Mutating an antibody Fv against a DinB-like protein

The target is a DinB-like domain-containing protein from Ferroacidibacillus organovorans.

Target sequence: MFVTDKTMNLFLRISEYRVVGNYLPKVRRCLDSLNTQQLWEHETHEANSVGGILLHICEQFDRHTARYNQVGTVTAAGIEDYFPDMGLSPEELVAKIEETFTAWQRAIHELLSDESRVVDLFSIYHLIEHTSYHLGQIVDRVQRKTGESFQFVQKDLNERSLRAIVEDETVE

Starting Fv, numbered sequentially along each chain (H: marks heavy-chain residues, L: light-chain residues, and target residues have no prefix): VH: EVQLVESGGGLIQPGGSLRLSCAASGLTLGLYRVSWVRQAPGKGLEWVSVIRKSGETDYADSVKGRFTISRDNSKNTLYLQMNSLRAEDTAVYYCARTKNFKYSWGQGTLVTVSS VL: DIQMTQSPSSLSASVGDRVTITCQASQDIVFLLNWYQQKPGKAPKLLIYDAVILDTGVPSRFSGSGSGTDFTFTISSLQPEDIATYYCQQLVSIPRTFGQGTRLEIK

Backbone model:
């Protein structure tokens, strides 16, 4: 009994921490280092811009949020090629990403509160994996563009926060 | 319905001792992290102490060595033993249970430390 | 200890106004932040947990946002019953510190 329900809730809470506690701060830091031109430039004709990759991530999160809200959604065909070009400033894009991730966070809590729902673990796991992959692309690209070396090496506070979540949700 | 009811407050002289109780109904205290939080008259909230499910305790520096939090699972009751009371300990004392980072609060009991 | 700094310390607004209160943590608390409402002579009441999630039965005019160190609490359209003092609290580390409070009055 506890293994299925507790494991599901733990998975959802860890996923929430990864997005809001781990990915979002890294995105903020990357965008703080870029000007608008660097955000939208294409290194080659066929390469996606940093901004395009970030909006691709936002679209994926928006589709997940809509699905969790029981919006009778149909297939999300075309997402793999959706890397739009926009003229947003880094600050405007951060605000959009924060709004997107917060809406997704709220949807995760709807899933946590409804014991009758079916949670698509494969879909959520893929979302986390896909976001991490693209974040790796963005971090490497931004460091090369700016010459900065981000020190995202683990901080005690981030691991402490994850442990606090786990201790309150699953221990004892 | 979850209820937390504090009692044992009153008027005491500096240097005195007092024991507060928090009786719980609608939940089993031993399954949760349970805390004391206080509020001096006209002031903000101050975290005081916690007892975890394991029985492990922690205290704010302002009360460490003078206050002892404890729990009696058979009576479903939380306690705060307050020794060497000072005027700055005057406050309404609330007990609070934490579940999923949400605090559920009692109504509070007033402790007045005055000559 | 993680210090929680609220702004403003007090404010007055009219019924129907949008009210915004901020809370800043001295260290990264991710999203582990609660907002409370306290009316005179009453215990604090939880409104928002995990920075953005409304507790059951809390009116939708209340909302929270933010993560990391900077958090915002908003009342979209102030009502007469919203007269209270509002507190934030971090839940990452011991002691579970509170902001100093924001007293809200209606003009």
């Amino acid at each position: 009994m506890f293994v299925t329900d507790k494991t599901m809730n733990l998975f959802l809470r860890i996923s929430e921490y990864r997005v809001v506690g781990n990915y979002l701060p890294k995105v903020r830091r990357c965008l703080d280092s870029l000007n608008t031109q660097q955000l939208w430039e294409h290194e080659t004709h066929e390469a996606n811009s940093v901004g395009g990759i970030l909006l691709h991530i936002c679209e994926q999160f928006d589709r997940h949020t809509a699905r969790y809200n029981q919006v009778g959604t149909v297939t999300a065909a075309g997402i793999e090629d959706y890397f739009p070009d926009m003229g947003l400033s880094p600050e405007e894009l951060v605000a959009k990403i924060e709004e997107t991730f917060t809406a997704w966070q709220r949807a995760i809590h709807e899933l946590l509160s409804d014991e009758s729902r079916v949670v698509d673990l494969f879909s959520i796991y893929h979302l986390i994996e896909h976001t991490s992959y693209h974040l790796g692309q963005i971090v490497d690209r931004v460091q090369r563009k700016t010459g900065e070396s981000f020190q995202f090496v683990q901080k005690d506070l981030n691991e402490r926060s994850l442990r606090a979540i786990v201790e309150d949700e699953t221990v004892e | 319905e979850v209820q937390l009811v504090e009692s044992g407050g009153g008027l005491i002289q500096p240097g005195g001792s007092l024991r507060l109780s928090c009786a719980a109904s609608g939940l089993t205290l031993g399954l949760y992290r349970v805390s004391w939080v206080r509020q001096a008259p006209g002031k903000g909230l101050e975290w005081v102490s916690v007892i975890r499910k394991s029985g492990e305790t922690d205290y704010a520096d302002s009360v460490k060595g003078r206050f002892t939090i404890s729990r009696d699972n058979s009576k479903n009751t939380l306690y705060l033993q307050m020794n060497s009371l000072r005027a700055e300990d005057t406050a309404v004392y609330y007990c609070a249970r934490t579940k999923n980072f949400k605090y559920s609060w009692g109504q509070g009991t007033l402790v007045t430390v005055s000559s | 200890d993680i210090q929680m700094t609220q702004s403003p310390s007090s404010l007055s607004a009219s019924v129907g106004d949008r009210v915004t209160i901020t809370c800043q943590a001295s260290q990264d608390i991710v999203f582990l932040l609660n907002w409370y409402q306290q009316k005179p002579g009453k215990a604090p009441k939880l409104l928002i947990y995990d920075a953005v999630i409304l507790d059951t039965g809390v009116p939708s005019r209340f909302s929270g946002s933010g993560s990391g160190t900077d958090f915002t609490f908003t009342i979209s359209s102030l009502q007469p019953e919203d007269i209270a003092t509002y507190y934030c609290q971090q839940l990452v580390s011991i002691p579970r510190t509170f902001g100093q409070g924001t007293r809200l009055e209606i003009k």

Every structure and binding outcome here is a prediction from modeling, not a measurement.

1. Problem: In predicted binding, is the H:Arg33Asn variant an improvement or a regression over the starting design? Solution: A large improvement, and it becomes the running best. With arginine at this CDR-H1 position, the Fv cannot be placed reliably on the target. With asparagine it can, and the new side chain lies at the fringe of Asp168 and Thr170. Arginine's bulky tip may be hard to fit there.

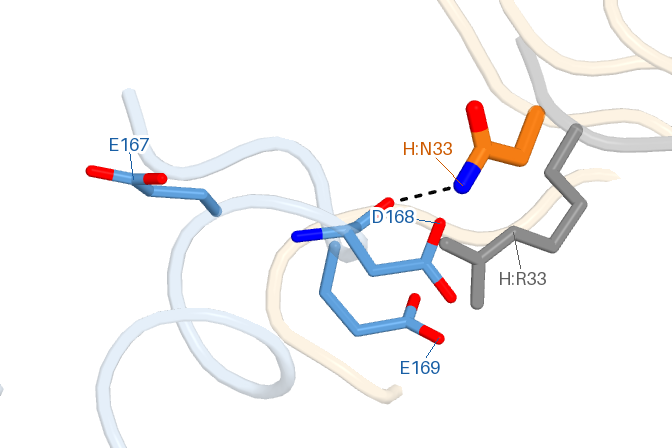
H:Arg33Asn beside target Glu167, Asp168 and Glu169, with the old side chain gray, the new one orange and the target's residues blue. Throughout, dashed lines are the polar contacts of just the one model drawn; the text goes by what most predictions agree on, which may be fewer bonds.

2. Problem: Does the H:Lys102Arg variant lose or gain predicted affinity relative to the running best? Solution: It loses affinity. Neither lysine nor arginine at this CDR-H3 position keeps a lasting hold on the target, and the charge is unchanged, so the contacts do not explain the loss.

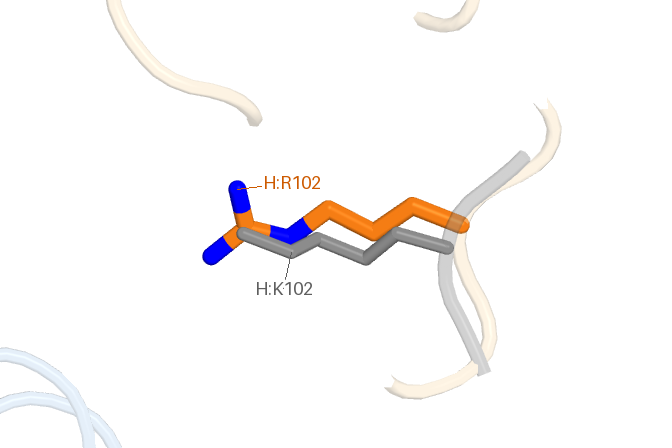
H:Lys102Arg, with no target residue near enough to draw.

3. Problem: How does the L:Phe31Leu variant stack up against the running best on predicted binding? Solution: Far behind it. This CDR-L1 phenylalanine rests against Glu16, Tyr17 and Val20 on a target helix, and with leucine the model finds no dependable binding arrangement. A broad aromatic face probably covers this patch in a way that a smaller, branched side chain cannot.

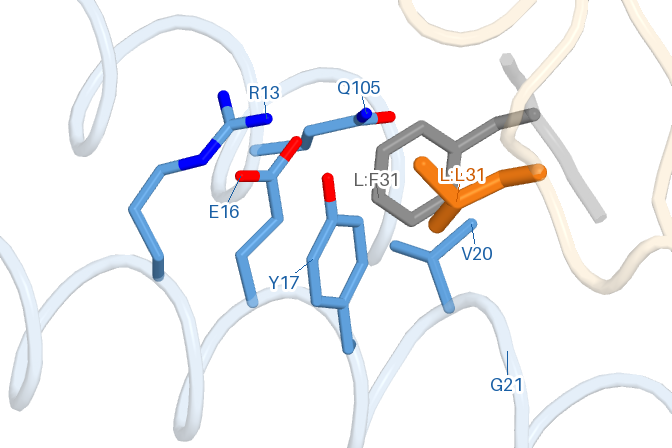
L:Phe31Leu with target residues including Glu16, Tyr17 and Val20.

4. Problem: True or false: L:Asp28Met would boost the binder's predicted affinity for the target. Solution: False; affinity goes down. In CDR-L1, aspartate grazes Leu157 and methionine only grazes Asp156. Elsewhere, H:Asn100 gains a backbone hydrogen bond with Glu169 and L:Val30 meets Gly21, but the backbone bond from L:Val52 to Arg106 is lost. A long hydrophobic side chain seems to find little to bury against at this edge.

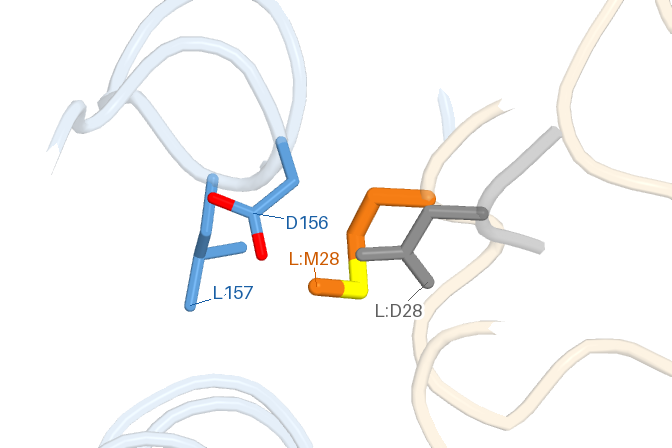
L:Asp28Met near target Asp156 and Leu157.

5. Problem: In predicted binding, is the H:Lys99Trp variant an improvement or a regression over the running best? Solution: A large regression. The CDR-H3 lysine brushes Thr170 and Glu172 in the target's acidic tail, whereas the tryptophan variant has no reliable placement. Lost positive charge, the bulk of a rigid ring, or both may be responsible.

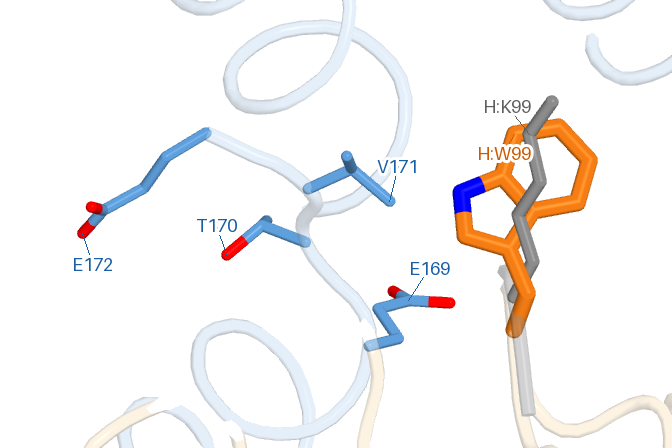
H:Lys99Trp with target Glu169, Thr170, Val171 and Glu172.

6. Problem: Does the L:Asp50Glu variant lose or gain predicted affinity relative to the running best? Solution: It loses affinity. Both acids at this CDR-L2 position form a salt bridge with Arg13, hydrogen-bond to His109 and sit near the like-charged Glu16. Glutamate adds a hydrogen bond to Gln105, and L:Val30 reaches Gly21, but packing is lost between position L:50 and His109 and between L:Val52 and Gln105. The extra length probably loosens the fit against this helix.

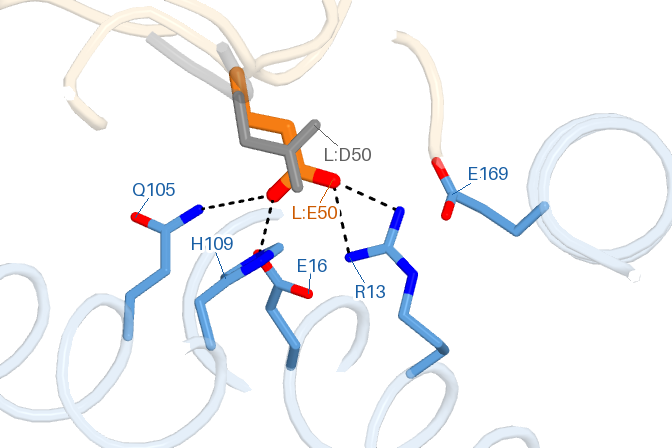
L:Asp50Glu with target residues including Arg13, Glu16, Gln105 and His109.

7. Problem: How does the L:Ser93Asp variant stack up against the running best on predicted binding? Solution: Behind it. The CDR-L3 serine has no regular partner, while aspartate forms a salt bridge with Arg160. The Fv also repositions, bringing H:Phe101 against Ala164, L:Val30 against Gly21 and L:Leu32 against Ser161, and breaking the salt bridge from H:Arg52 to Asp168. The new charge pair seems to cost a more useful arrangement.

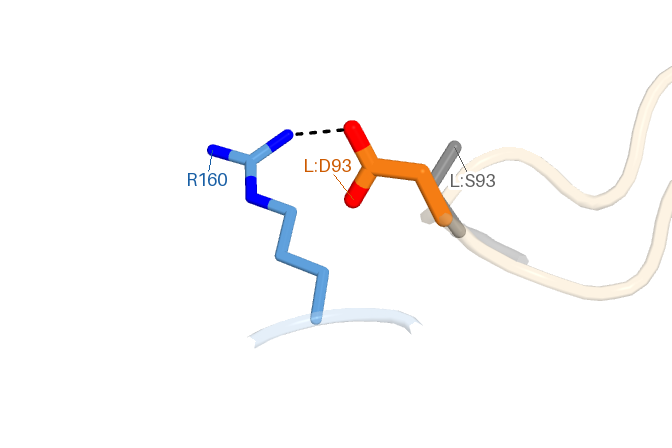
L:Ser93Asp beside target Arg160.

8. Problem: True or false: H:Asn33Met would boost the binder's predicted affinity for the target. Solution: False; affinity goes down. Asparagine skims Asp168 and Thr170, and methionine skims only Asp168. L:Val30 and L:Phe31 gain contact with Gly21, but H:Arg52 again loses its salt bridge to Asp168. A side chain with no hydrogen-bond donor is probably a poor neighbor for that carboxylate.

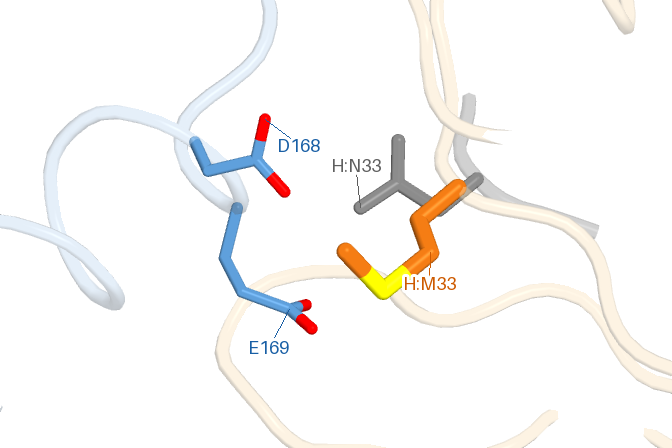
H:Asn33Met near target Asp168 and Glu169.

9. Problem: In predicted binding, is the H:Lys99His variant an improvement or a regression over the running best? Solution: A regression, though milder than with tryptophan. Histidine trades lysine's faint contacts with Thr170 and Glu172 for a faint one with Asp168, and H:Phe101 comes away from Glu169. Both ring substitutions suggest that a flexible, positive side chain suits the acidic tail better.

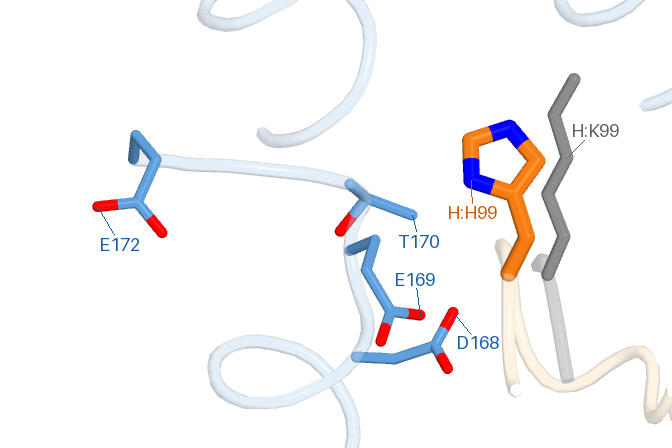
H:Lys99His with target Asp168, Glu169, Thr170 and Glu172.

10. Problem: Does the L:Ile53Ser variant lose or gain predicted affinity relative to the running best? Solution: It gains a great deal and becomes the running best. The CDR-L2 isoleucine presses against Gln105, Arg106 and His109, all polar. Serine contacts only His109, but hydrogen-bonds to it. A small hydroxyl-bearing side chain appears to match this helix face better than a larger hydrophobic one.

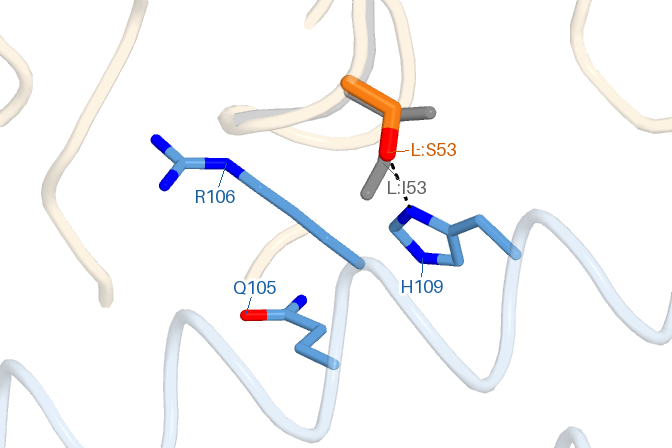
L:Ile53Ser beside target Gln105, Arg106 and His109.

11. Problem: How does the L:Tyr49Pro variant stack up against the running best on predicted binding? Solution: Behind it. This framework tyrosine, just before CDR-L2, leans on His109, and proline keeps no such contact. L:Leu32 gains Ile165, but the salt bridge from L:Arg96 to Glu169 disappears. Losing the ring probably matters, and proline may also strain the backbone.

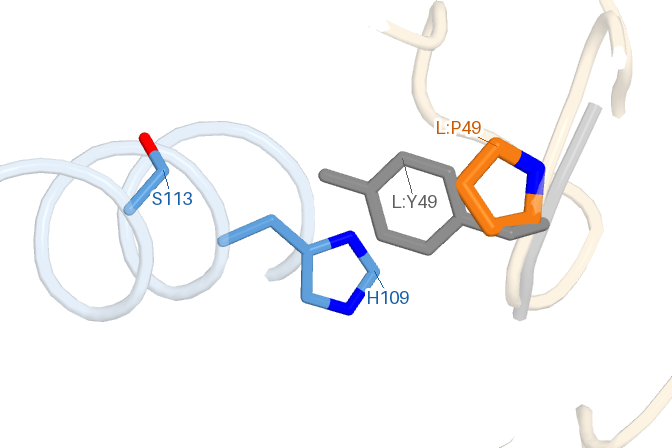
L:Tyr49Pro near target His109 and Ser113.

12. Problem: True or false: H:Phe101Ile would boost the binder's predicted affinity for the target. Solution: False; affinity stays about level, and phenylalanine is retained. In CDR-H3 it lies against Arg13 and Glu169, while isoleucine keeps only Glu169. Hydrophobic bulk may be enough here, with or without a ring.

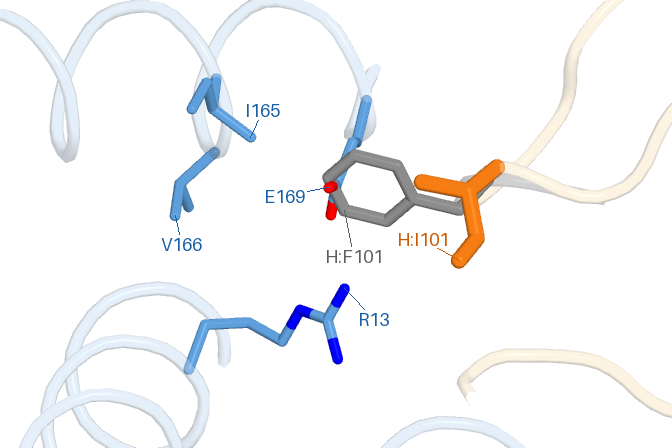
H:Phe101Ile among target Arg13, Ile165, Val166 and Glu169.

13. Problem: In predicted binding, is the L:Asp28Thr variant an improvement or a regression over the running best? Solution: Neither; it performs on par, and aspartate stays. Threonine gives up marginal contacts with Asp156 and Leu157, and the Fv settles differently. L:Arg96 switches its salt bridge from Glu169 to Glu172, H:Phe101 gains Glu172 and L:Phe31 gains Arg13. Meanwhile, H:Asn33 loses its bond to the Asp168 backbone and L:Tyr49 leaves His109. These exchanges seem to cancel, so a small polar residue appears tolerable where methionine is not.

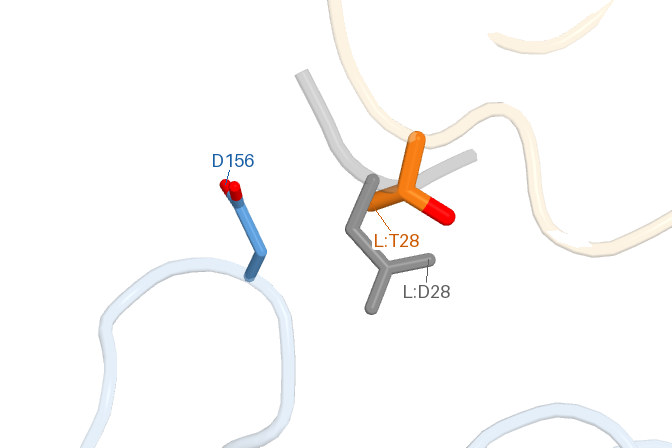
L:Asp28Thr near target Asp156.

14. Problem: Does the H:Asn33Lys variant lose or gain predicted affinity relative to the running best? Solution: Neither, to any clear degree, so asparagine stays. In the current running best it hydrogen-bonds to both the backbone and side chain of Asp168. Lysine substitutes a salt bridge to that residue, while L:Arg96 loses its bridge to Glu169. Given the results with methionine and arginine, the position seems to suit a polar donor with a compact tip, charged or not.

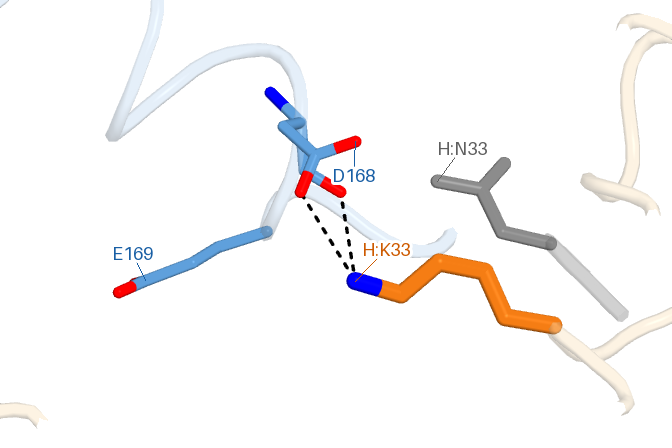
H:Asn33Lys beside target Asp168 and Glu169.

15. Problem: How does the L:Phe31Trp variant stack up against the running best on predicted binding? Solution: Roughly level, and it is not carried forward. Tryptophan covers Glu16, Tyr17 and Val20 as phenylalanine does, also reaching Leu162 and hydrogen-bonding to Glu16. H:Lys99 gains a salt bridge with Glu115, but the framework hydrogen bonds from L:Gly64 to Arg106 and L:Ser67 to Arg28 are lost. Set beside leucine, this suggests that an aromatic ring matters more than added size.

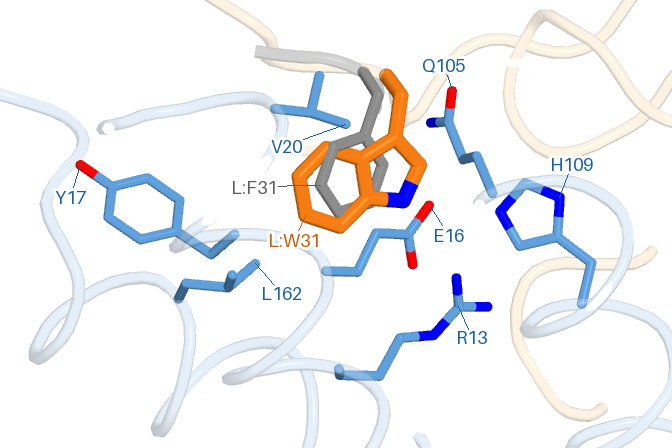
L:Phe31Trp with target residues including Glu16, Tyr17, Val20 and Leu162.

16. Problem: True or false: H:Leu31Lys would boost the binder's predicted affinity for the target. Solution: True, affinity goes up, and this becomes the running best. The CDR-H1 leucine has no persistent contact, and lysine only just reaches Val171. On the other chain, L:Asp28 gains a salt bridge with Lys155 and L:Val92 settles against Leu157. The benefit may be indirect, perhaps from added positive charge near the acidic tail.

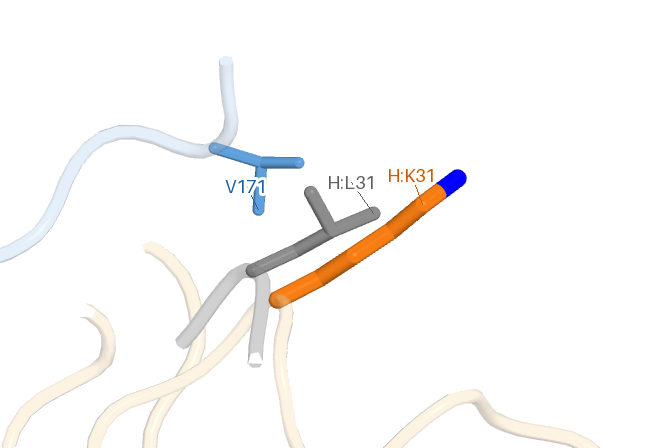
H:Leu31Lys near target Val171.

17. Problem: In predicted binding, is the L:Ser53Ile variant an improvement or a regression over the running best? Solution: A large regression, so serine stays. Isoleucine lies against Arg106 and His109 without serine's hydrogen bond. L:Asp50 now bonds to His109 but sits close to the like-charged Glu16, and L:Leu32 gains Ile165. H:Lys53 loses its bonds to the backbone of Glu167 and Asp168, and H:Phe101 loses Val166. The preference for serine thus holds in both directions, and its effect seems to extend across the interface.

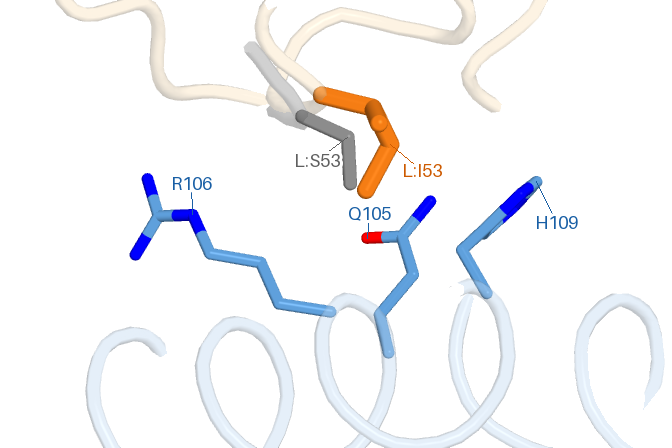
L:Ser53Ile beside target Gln105, Arg106 and His109.

The best design overall is H:Arg33Asn + L:Ile53Ser + H:Leu31Lys, with a confidently modeled interface and predicted binding far better than the start.

Final sequence: VH: EVQLVESGGGLIQPGGSLRLSCAASGLTLGKYNVSWVRQAPGKGLEWVSVIRKSGETDYADSVKGRFTISRDNSKNTLYLQMNSLRAEDTAVYYCARTKNFKYSWGQGTLVTVSS VL: DIQMTQSPSSLSASVGDRVTITCQASQDIVFLLNWYQQKPGKAPKLLIYDAVSLDTGVPSRFSGSGSGTDFTFTISSLQPEDIATYYCQQLVSIPRTFGQGTRLEIK

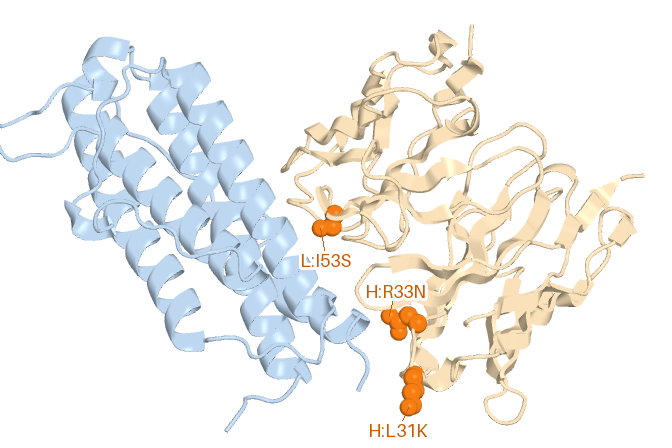
The final complex, with the target pale blue, the binder pale orange and side chains that differ from the start as orange spheres.

What does this target want from a binder? Along its acidic end, Glu167 to Glu172, the predictions favor hydrogen-bond donors and well-placed positive charges. H:Asn33 and H:Arg52 hold Asp168, H:Lys53 bonds to the nearby backbone, and H:Thr98, H:Asn100 and L:Arg96 engage Glu169. Lysine is the best residue tried at H:31 and H:99, and either phenylalanine or isoleucine serves at H:101.

On the helix bearing Glu16, Tyr17 and Val20, the predictions favor an aromatic ring at L:31, with L:Val30 alongside. Around His109 they favor a small hydrogen-bonding serine at L:53, the tyrosine ring at L:49 and a short acid at L:50 that pairs with Arg13.

They disfavor hydrophobic bulk at L:28 and L:53, arginine or methionine at H:33, rings at H:99, arginine at H:102, leucine at L:31, proline at L:49 and a longer acid at L:50. Nor does a new salt bridge guarantee a predicted gain: the one from L:Asp93 comes with a repositioned Fv and the loss of an existing bridge.